# Side-chain replacements in a minibinder against a bacterial YvlB N-terminal domain-containing protein

Target sequence: MTREEILRKVATGELTVEQADKLLAQLEGAKPNKLYCKVSNKGAVSVYGLQRMPVTLYAEQWERLLDFAESIRQFIAEHNAELRRKSSP

Starting binder sequence: SMEDFKEFLERLEREFEEKIKNLVSKKQLREALEVFRELAALGLEFAQNPEMSGKEKLRRIRALGKKAKKAAGKKVENIFLFFGLEILYYPN

A model of the two together, with the target as the first chain:
Amino acid sequence: MTREEILRKVATGELTVEQADKLLAQLEGAKPNKLYCKVSNKGAVSVYGLQRMPVTLYAEQWERLLDFAESIRQFIAEHNAELRRKSSP
Amino acid sequence: SMEDFKEFLERLEREFEEKIKNLVSKKQLREALEVFRELAALGLEFAQNPEMSGKEKLRRIRALGKKAKKAAGKKVENIFLFFGLEILYYPN
Repeated sequence: MTREEILRKVATGELTVEQADKLLAQLEGAKPNKLYCKVSNKGAVSVYGLQRMPVTLYAEQWERLLDFAESIRQFIAEHNAELRRKSSP
Repeated sequence: SMEDFKEFLERLEREFEEKIKNLVSKKQLREALEVFRELAALGLEFAQNPEMSGKEKLRRIRALGKKAKKAAGKKVENIFLFFGLEILYYPN
């Protein structure tokens, strides 16, 4: 069942909002856990797949962040015991 | 971005109005649009409060759906809930 079919069935009353939420959550869980990019309305770069809202930065900011990536990885390793992970079981 | 999400919410309000304007009286339309603006405000609250559980978000949307039903009937409630899920599953 596609996203569009699920939503249409809510609009007709064929599915409850609870039933539709369960089905939509299953579609989200079935997607590959991959990030993807889009150009935002303002010409910035939006990265999807990390959280419900995309992370949006201008291209130059992304390049600076990516250049800093190994430092972030090291910081994560060094402070691992202090960090929480957002993933569910 | 939050600006993109706000523009999305504004577009959804106009789409909701278009879908229901021929199903209801002018009074019912005005009342249903007022409830829709509460739904849009709720969408902003969800975006600003990421720790809120999905169960609680759905409960809040459902409660507004009941207000829409009282304002403009069951068909409008169903259309309203369609848009509630569009907001909840905003794909940005």

The target was a bacterial YvlB N-terminal domain-containing protein, possibly a single domain of it. The site lay mainly on its N-terminal helices, where L7, V10, A11, V17, A20, L24 and A25 formed a hydrophobic surface bordered by R3 and the acidic E18, D21 and E28.

The 92-residue starting binder met this surface with L58 of helix 3 and with N78, F82, L85, E86 and Y89 of helix 4. Near its termini, binder E3, D4, Y90 and N92 contacted target K42, N41, M53 and Y48, respectively. Each candidate was built on the best design so far, the incumbent, and compared with it. All structures and binding outcomes described here were computed, not measured.

## L58P

For L58P, the prediction was essentially unchanged binding, and the starting design remained the incumbent. The leucine in helix 3 had rested against target V17, E18 and D21, whereas proline reached only D21. The binder shifted, however, and its R62 settled against target V17 and E18, which may have offset the loss.

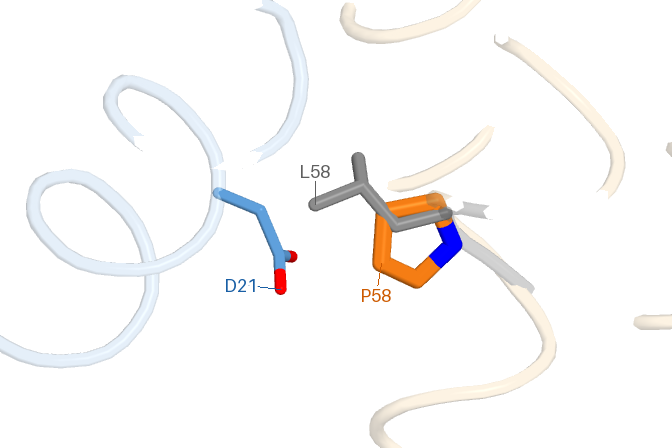
L58P beside target D21, with the old side chain in gray, the new one in orange and the target in blue. These views use one predicted model apiece and draw its polar contacts as dashes; only those that persist from model to model count as bonds in the text.

## Q28L and R62E

In short, Q28L with R62E was expected to make little difference to binding, and neither was kept. Binder position 28, in helix 2, had no stable target contact with either residue. In helix 3, R62 had only grazed target V17 and E18. Glutamate packed against V17 but brought a negative charge close to E18, and these effects may have cancelled.

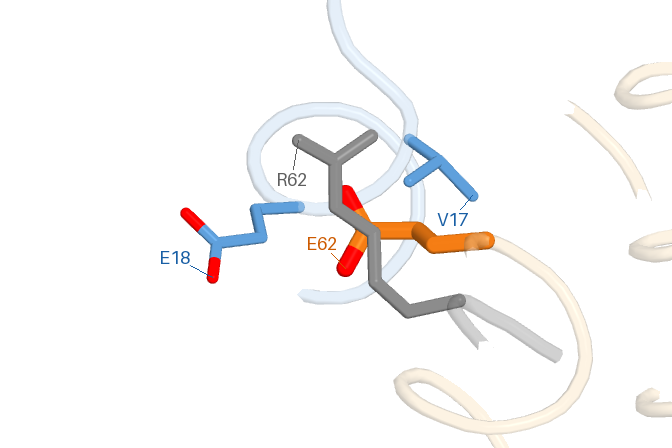
R62E with target V17 and E18.

## N78I

Grafting N78I onto the incumbent greatly loosened its predicted grip on the target. The asparagine in helix 4 had lain against target A11, but the candidate could not be placed reliably, so its contacts were unknown. Isoleucine branches at the β-carbon, and bulk so near the backbone may have fitted this position poorly.

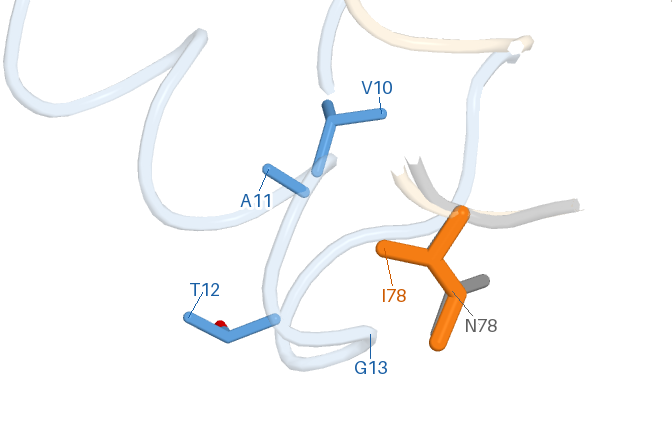
N78I with target V10, A11, T12 and G13.

## F82A

Benchmarked against the incumbent, F82A ranked higher for predicted binding and was carried forward. The phenylalanine in helix 4 had contacted target L7 and A11, while alanine sat against V10 and A11. The gain came despite the loss of the salt bridge between binder E86 and target R3. A methyl group plausibly let the helices fit together more comfortably than an aromatic ring had.

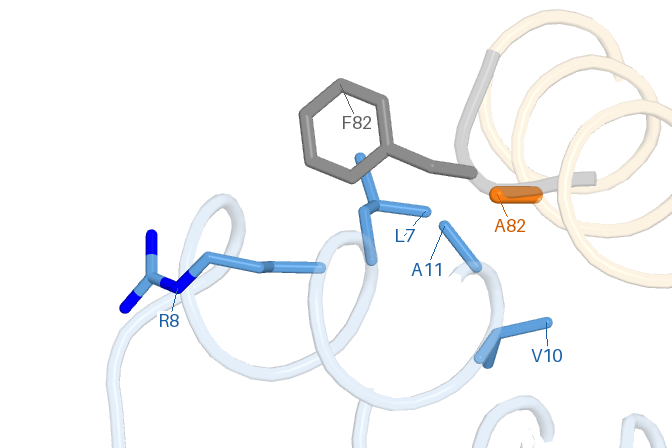
F82A with target L7, R8, V10 and A11.

## L58A

In the presence of L58A, modelled binding appeared sharply diminished. Leucine had covered target V17, E18 and D21, and with alanine no dependable arrangement emerged. Lost packing was at most a partial explanation, since proline had given up much of the same packing without penalty, albeit in a binder that still carried F82.

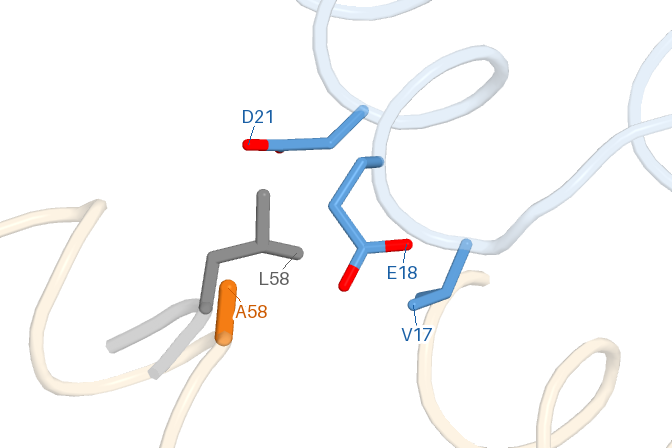
L58A with target V17, E18 and D21.

## E86W

The prediction for E86W was no appreciable effect on binding, so glutamate stayed. Both residues leaned from helix 4 onto target L7. Elsewhere, binder L81 gained contact with target V17, while binder Y89 lost contact with target E28. The much larger hydrophobic surface of tryptophan found no additional partner.

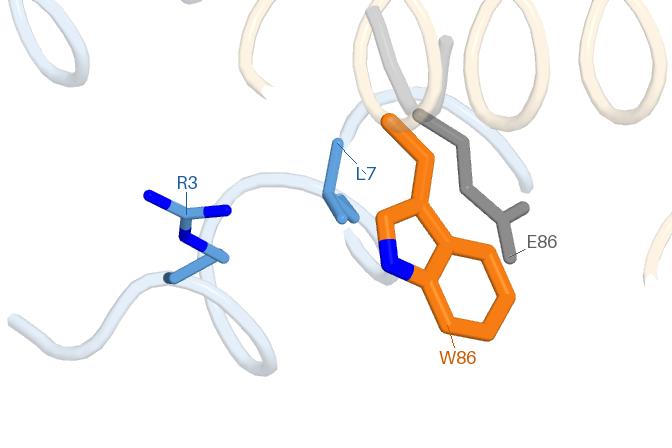
E86W with target R3 and L7.

## L85D

Put briefly, L85D was predicted to make binding far worse. The leucine in helix 4 had nestled among target V10, V17 and L24, and the aspartate candidate yielded no trustworthy complex. A carboxylate in this hydrophobic patch would have to shed its water without gaining a polar partner, a probable source of the penalty.

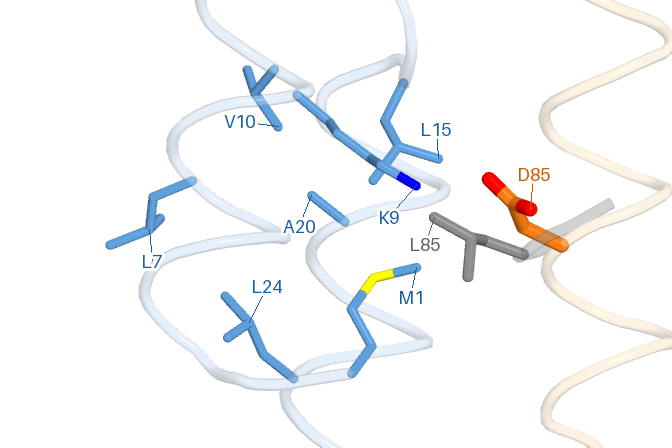
L85D with target residues including L7, V10, A20 and L24.

## L88F

Introducing L88F into the incumbent weakened its predicted hold on the target. The leucine in helix 4 had brushed target D21 and R52, and phenylalanine only skimmed D21. The binder moved, bringing its L81 against target V17. An aromatic ring offers little to a carboxylate, but such faint contacts did not clearly explain the decline.

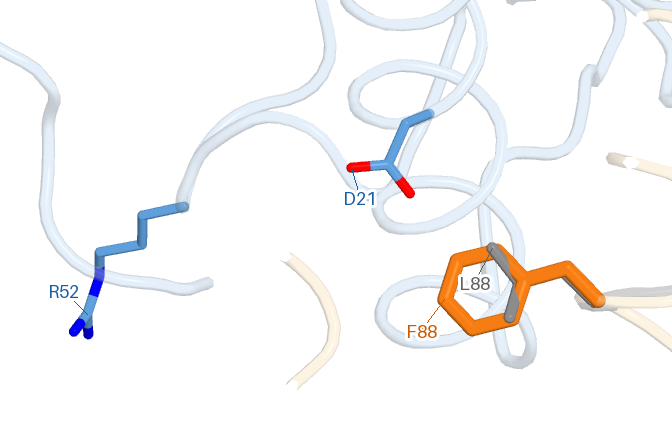
L88F with target D21 and R52.

## Y89K

Compared with the incumbent, Y89K ranked lower for computed binding. The tyrosine in helix 4 had made a backbone hydrogen bond with target R3, hydrogen-bonded to the side chain and backbone of D21, and packed against D21, L24, A25, E28 and R52. Lysine formed a salt bridge with D21 but touched only that residue and L24. The binder also shifted, and its L85 lost target L24. The ion pair apparently could not substitute for the broad ring and its hydroxyl group.

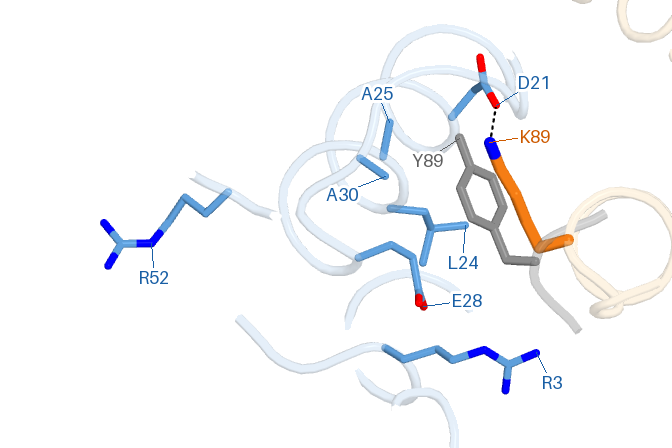
Y89K with target residues including R3, D21, L24, A25 and E28.

## A82Y

With A82Y present, predicted binding appeared diminished. Alanine had contacted target V10 and A11, whereas tyrosine contacted L7 and A11, shifted the binder and restored the salt bridge from binder E86 to target R3. These contacts matched those seen with phenylalanine, supporting the inference that aromatic bulk at position 82 hindered the fit.

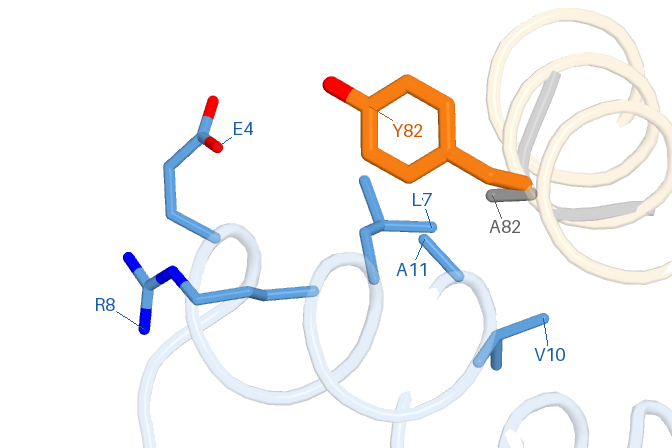
A82Y with target E4, L7, R8, V10 and A11.

## N78V

For N78V, the predicted result was reduced binding. Valine preserved the asparagine's contact with target A11 and added the loop residue G13, so lost packing was not an evident cause. Like isoleucine, valine is nonpolar and β-branched, and either property may have been unwelcome here.

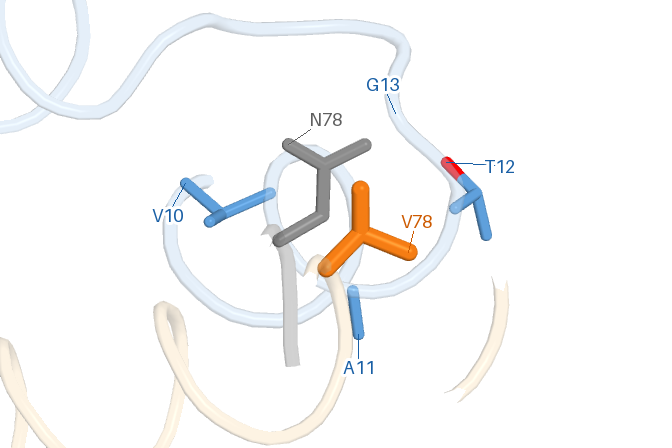
N78V with target V10, A11, T12 and G13.

## L85R and E86D

In summary, L85R with E86D was expected to give much poorer binding. Binder L85 had contacted target V10, V17 and L24, and binder E86 had contacted L7, but the candidate had no reliable placement. As with L85D, a charge directed into the hydrophobic patch was a plausible cause, although the shortened side chain at position 86 could have contributed.

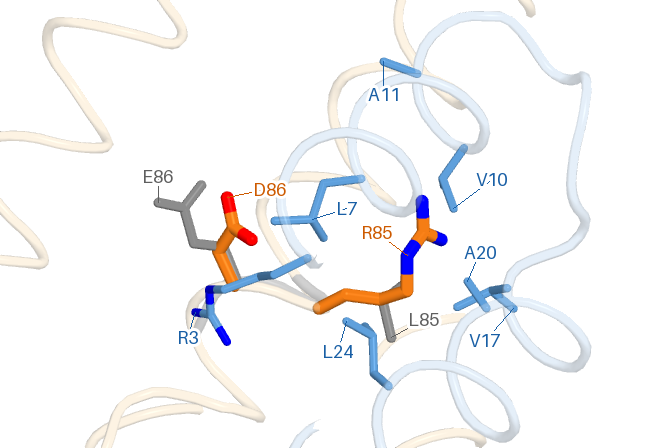
L85R and E86D with target residues including R3, L7, V10, V17 and L24.

## D4E and L85F

Adding D4E and L85F to the incumbent loosened its modelled grip. Binder position 4, in helix 1, had no persistent target contact in either the incumbent or the candidate. Phenylalanine retained target V10, V17 and L24 and extended to A20 and D21. Binder L81 gained target V17, but binder L58 and Y89 lost their packing against target E18 and D21, respectively. The ring may have crowded its neighbours, though neither replacement was tested alone.

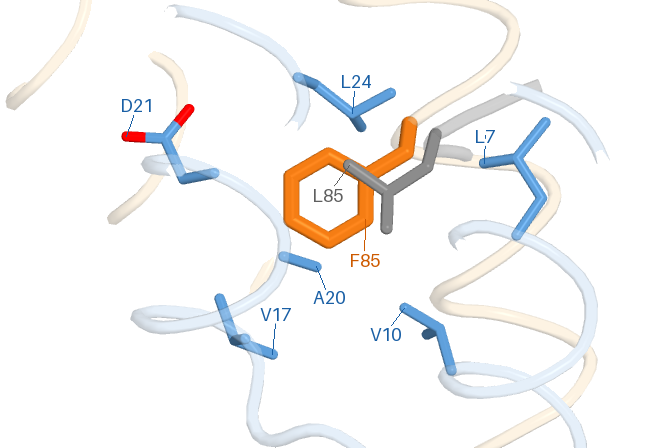
L85F with target L7, V10, V17, A20, D21 and L24.

## F5Y and Y89D

Set against the incumbent, the candidate carrying F5Y and Y89D ranked far lower for predicted binding, and no credible complex was obtained. Binder F5, in helix 1, had made no lasting target contact, whereas Y89 had supplied extensive packing and hydrogen bonds. Aspartate would remove the ring and place a negative charge near target D21 and E28, making it the likelier, though unproven, cause.

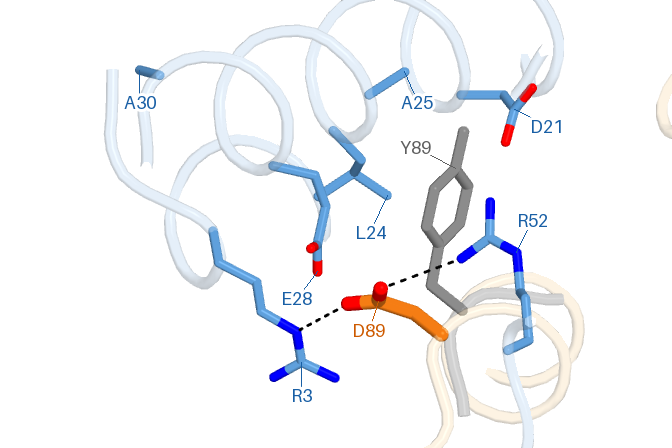
Y89D with target residues including R3, D21, L24 and E28.

## N78H

In the presence of N78H, computed binding appeared largely unaffected, and asparagine was retained. Histidine kept target A11 and added G13, just as valine had, so contacts alone did not distinguish them. Both tolerated residues at this position were polar and unbranched at the β-carbon.

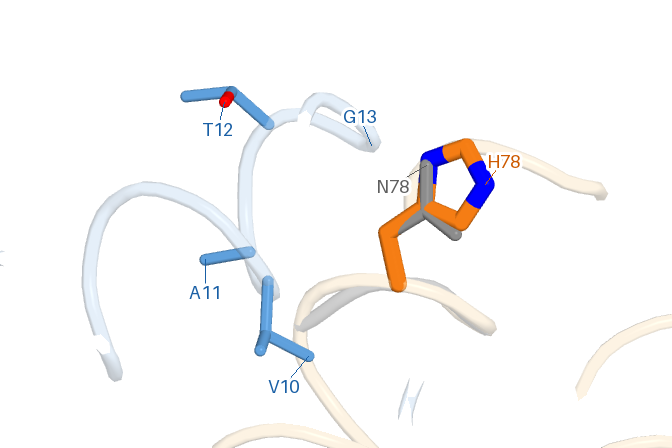
N78H with target V10, A11, T12 and G13.

## K57R

The prediction for K57R was about the same binding, and the replacement was not adopted. Neither residue at this helix 3 position engaged the target consistently, and the exchange conserved the positive charge.

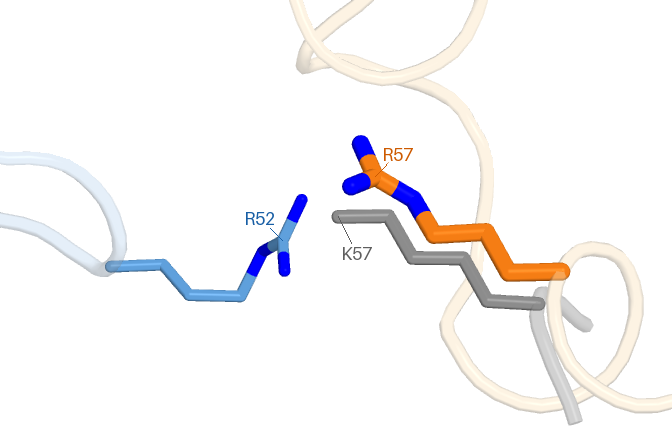
K57R with target R52.

## D4H and R62K

In brief, D4H with R62K was predicted to improve binding, and both joined F82A in the incumbent. Neither residue at binder position 4 held a stable target contact. By this stage, binder R62 packed against target V17 and formed a salt bridge with E18. Lysine kept both interactions and also packed against E18 as the binder shifted. Its slimmer end group may have fitted better, but the two replacements were not separated.

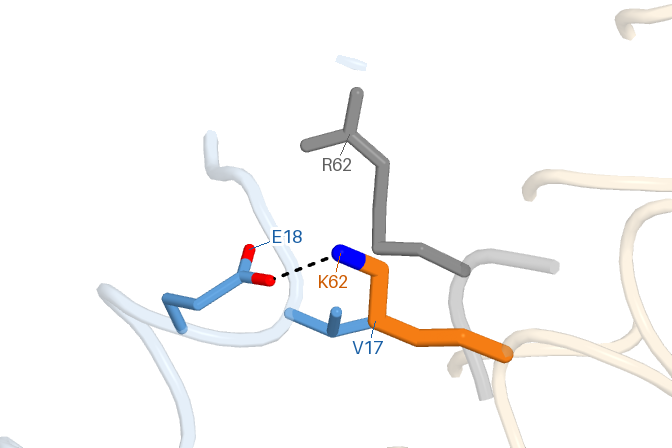
R62K with target V17 and E18.

## L88K

Grafting L88K onto the incumbent tightened its predicted grip, and the replacement was kept. Where leucine had scarcely reached target D21, lysine formed a salt bridge with it. Binder L85 also gave up target V10 and gained A20 and D21. A flexible, positively charged side chain seemed well suited to this acidic border, where phenylalanine had fared poorly.

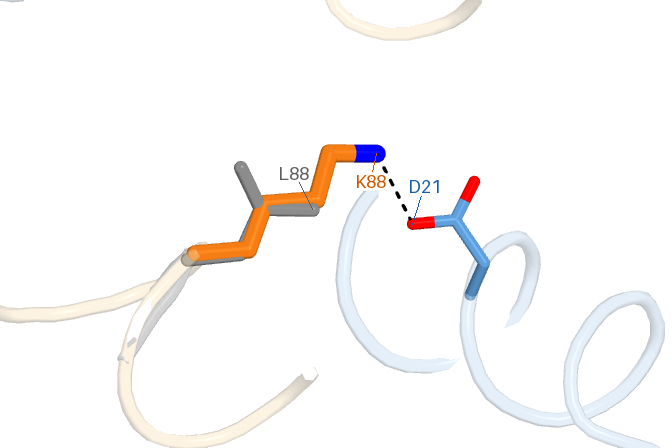
L88K with target D21.

## K88N and Y89I

Benchmarked against the incumbent, K88N with Y89I ranked far lower for predicted binding and was discarded. Asparagine lost the salt bridge to target D21. Isoleucine touched target R3 and L24 but lacked the tyrosine's hydrogen bonds and its packing against D21, A25 and E28. Binder L58 regained target V17, and binder L85 traded A20 and D21 for V10. Both replacements removed polar interactions with D21, so both may have contributed.

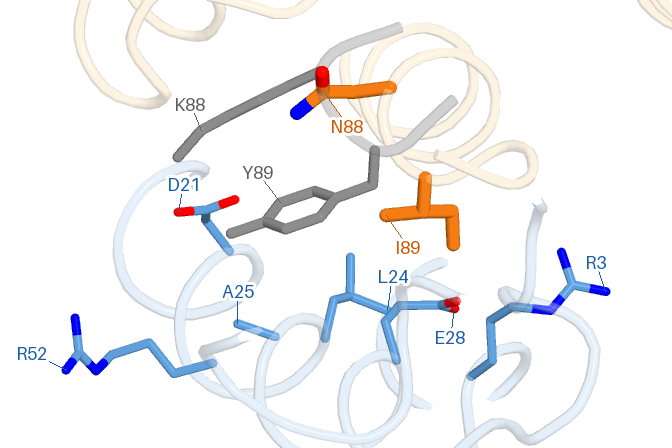
K88N and Y89I with target R3, D21, L24, A25, E28 and R52.

## The resulting design and the target's preferences

The best design carried D4H, R62K, F82A and L88K. It ranked far above the starting binder for predicted binding, and its interface was modelled with confidence.

Final binder sequence: SMEHFKEFLERLEREFEEKIKNLVSKKQLREALEVFRELAALGLEFAQNPEMSGKEKLRRIKALGKKAKKAAGKKVENIFLAFGLEIKYYPN

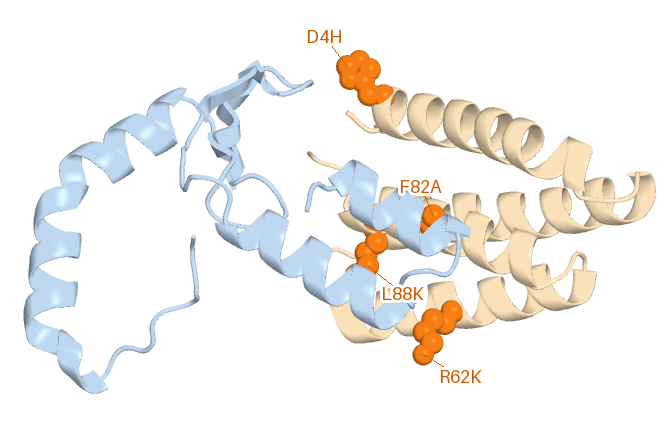
The final complex, with the target in pale blue, the binder in pale orange and the side chains that differ from the start as orange spheres.

The predictions favored an interface carried by binder helix 4, with leucine at position 85 in the hydrophobic patch around target V17 and L24, and tyrosine at 89 spanning target D21 to E28 and hydrogen-bonding to D21. They preferred a small residue at binder position 82, against target V10 and A11, and asparagine or histidine at 78. Along the acidic border, they favored lysine at 88 opposite target D21 and, less certainly because it arrived with D4H, lysine at 62 opposite target E18. Binder L58 and L81 supplied flanking contacts, while positions 57 and 86 tolerated the single replacements tried.

The predictions disfavored aromatic residues at binder positions 82 and 88, β-branched hydrophobic residues at 78 and alanine at 58. Every candidate that replaced L85 or Y89 also ranked lower, and those with a charge at 85 were among the poorest.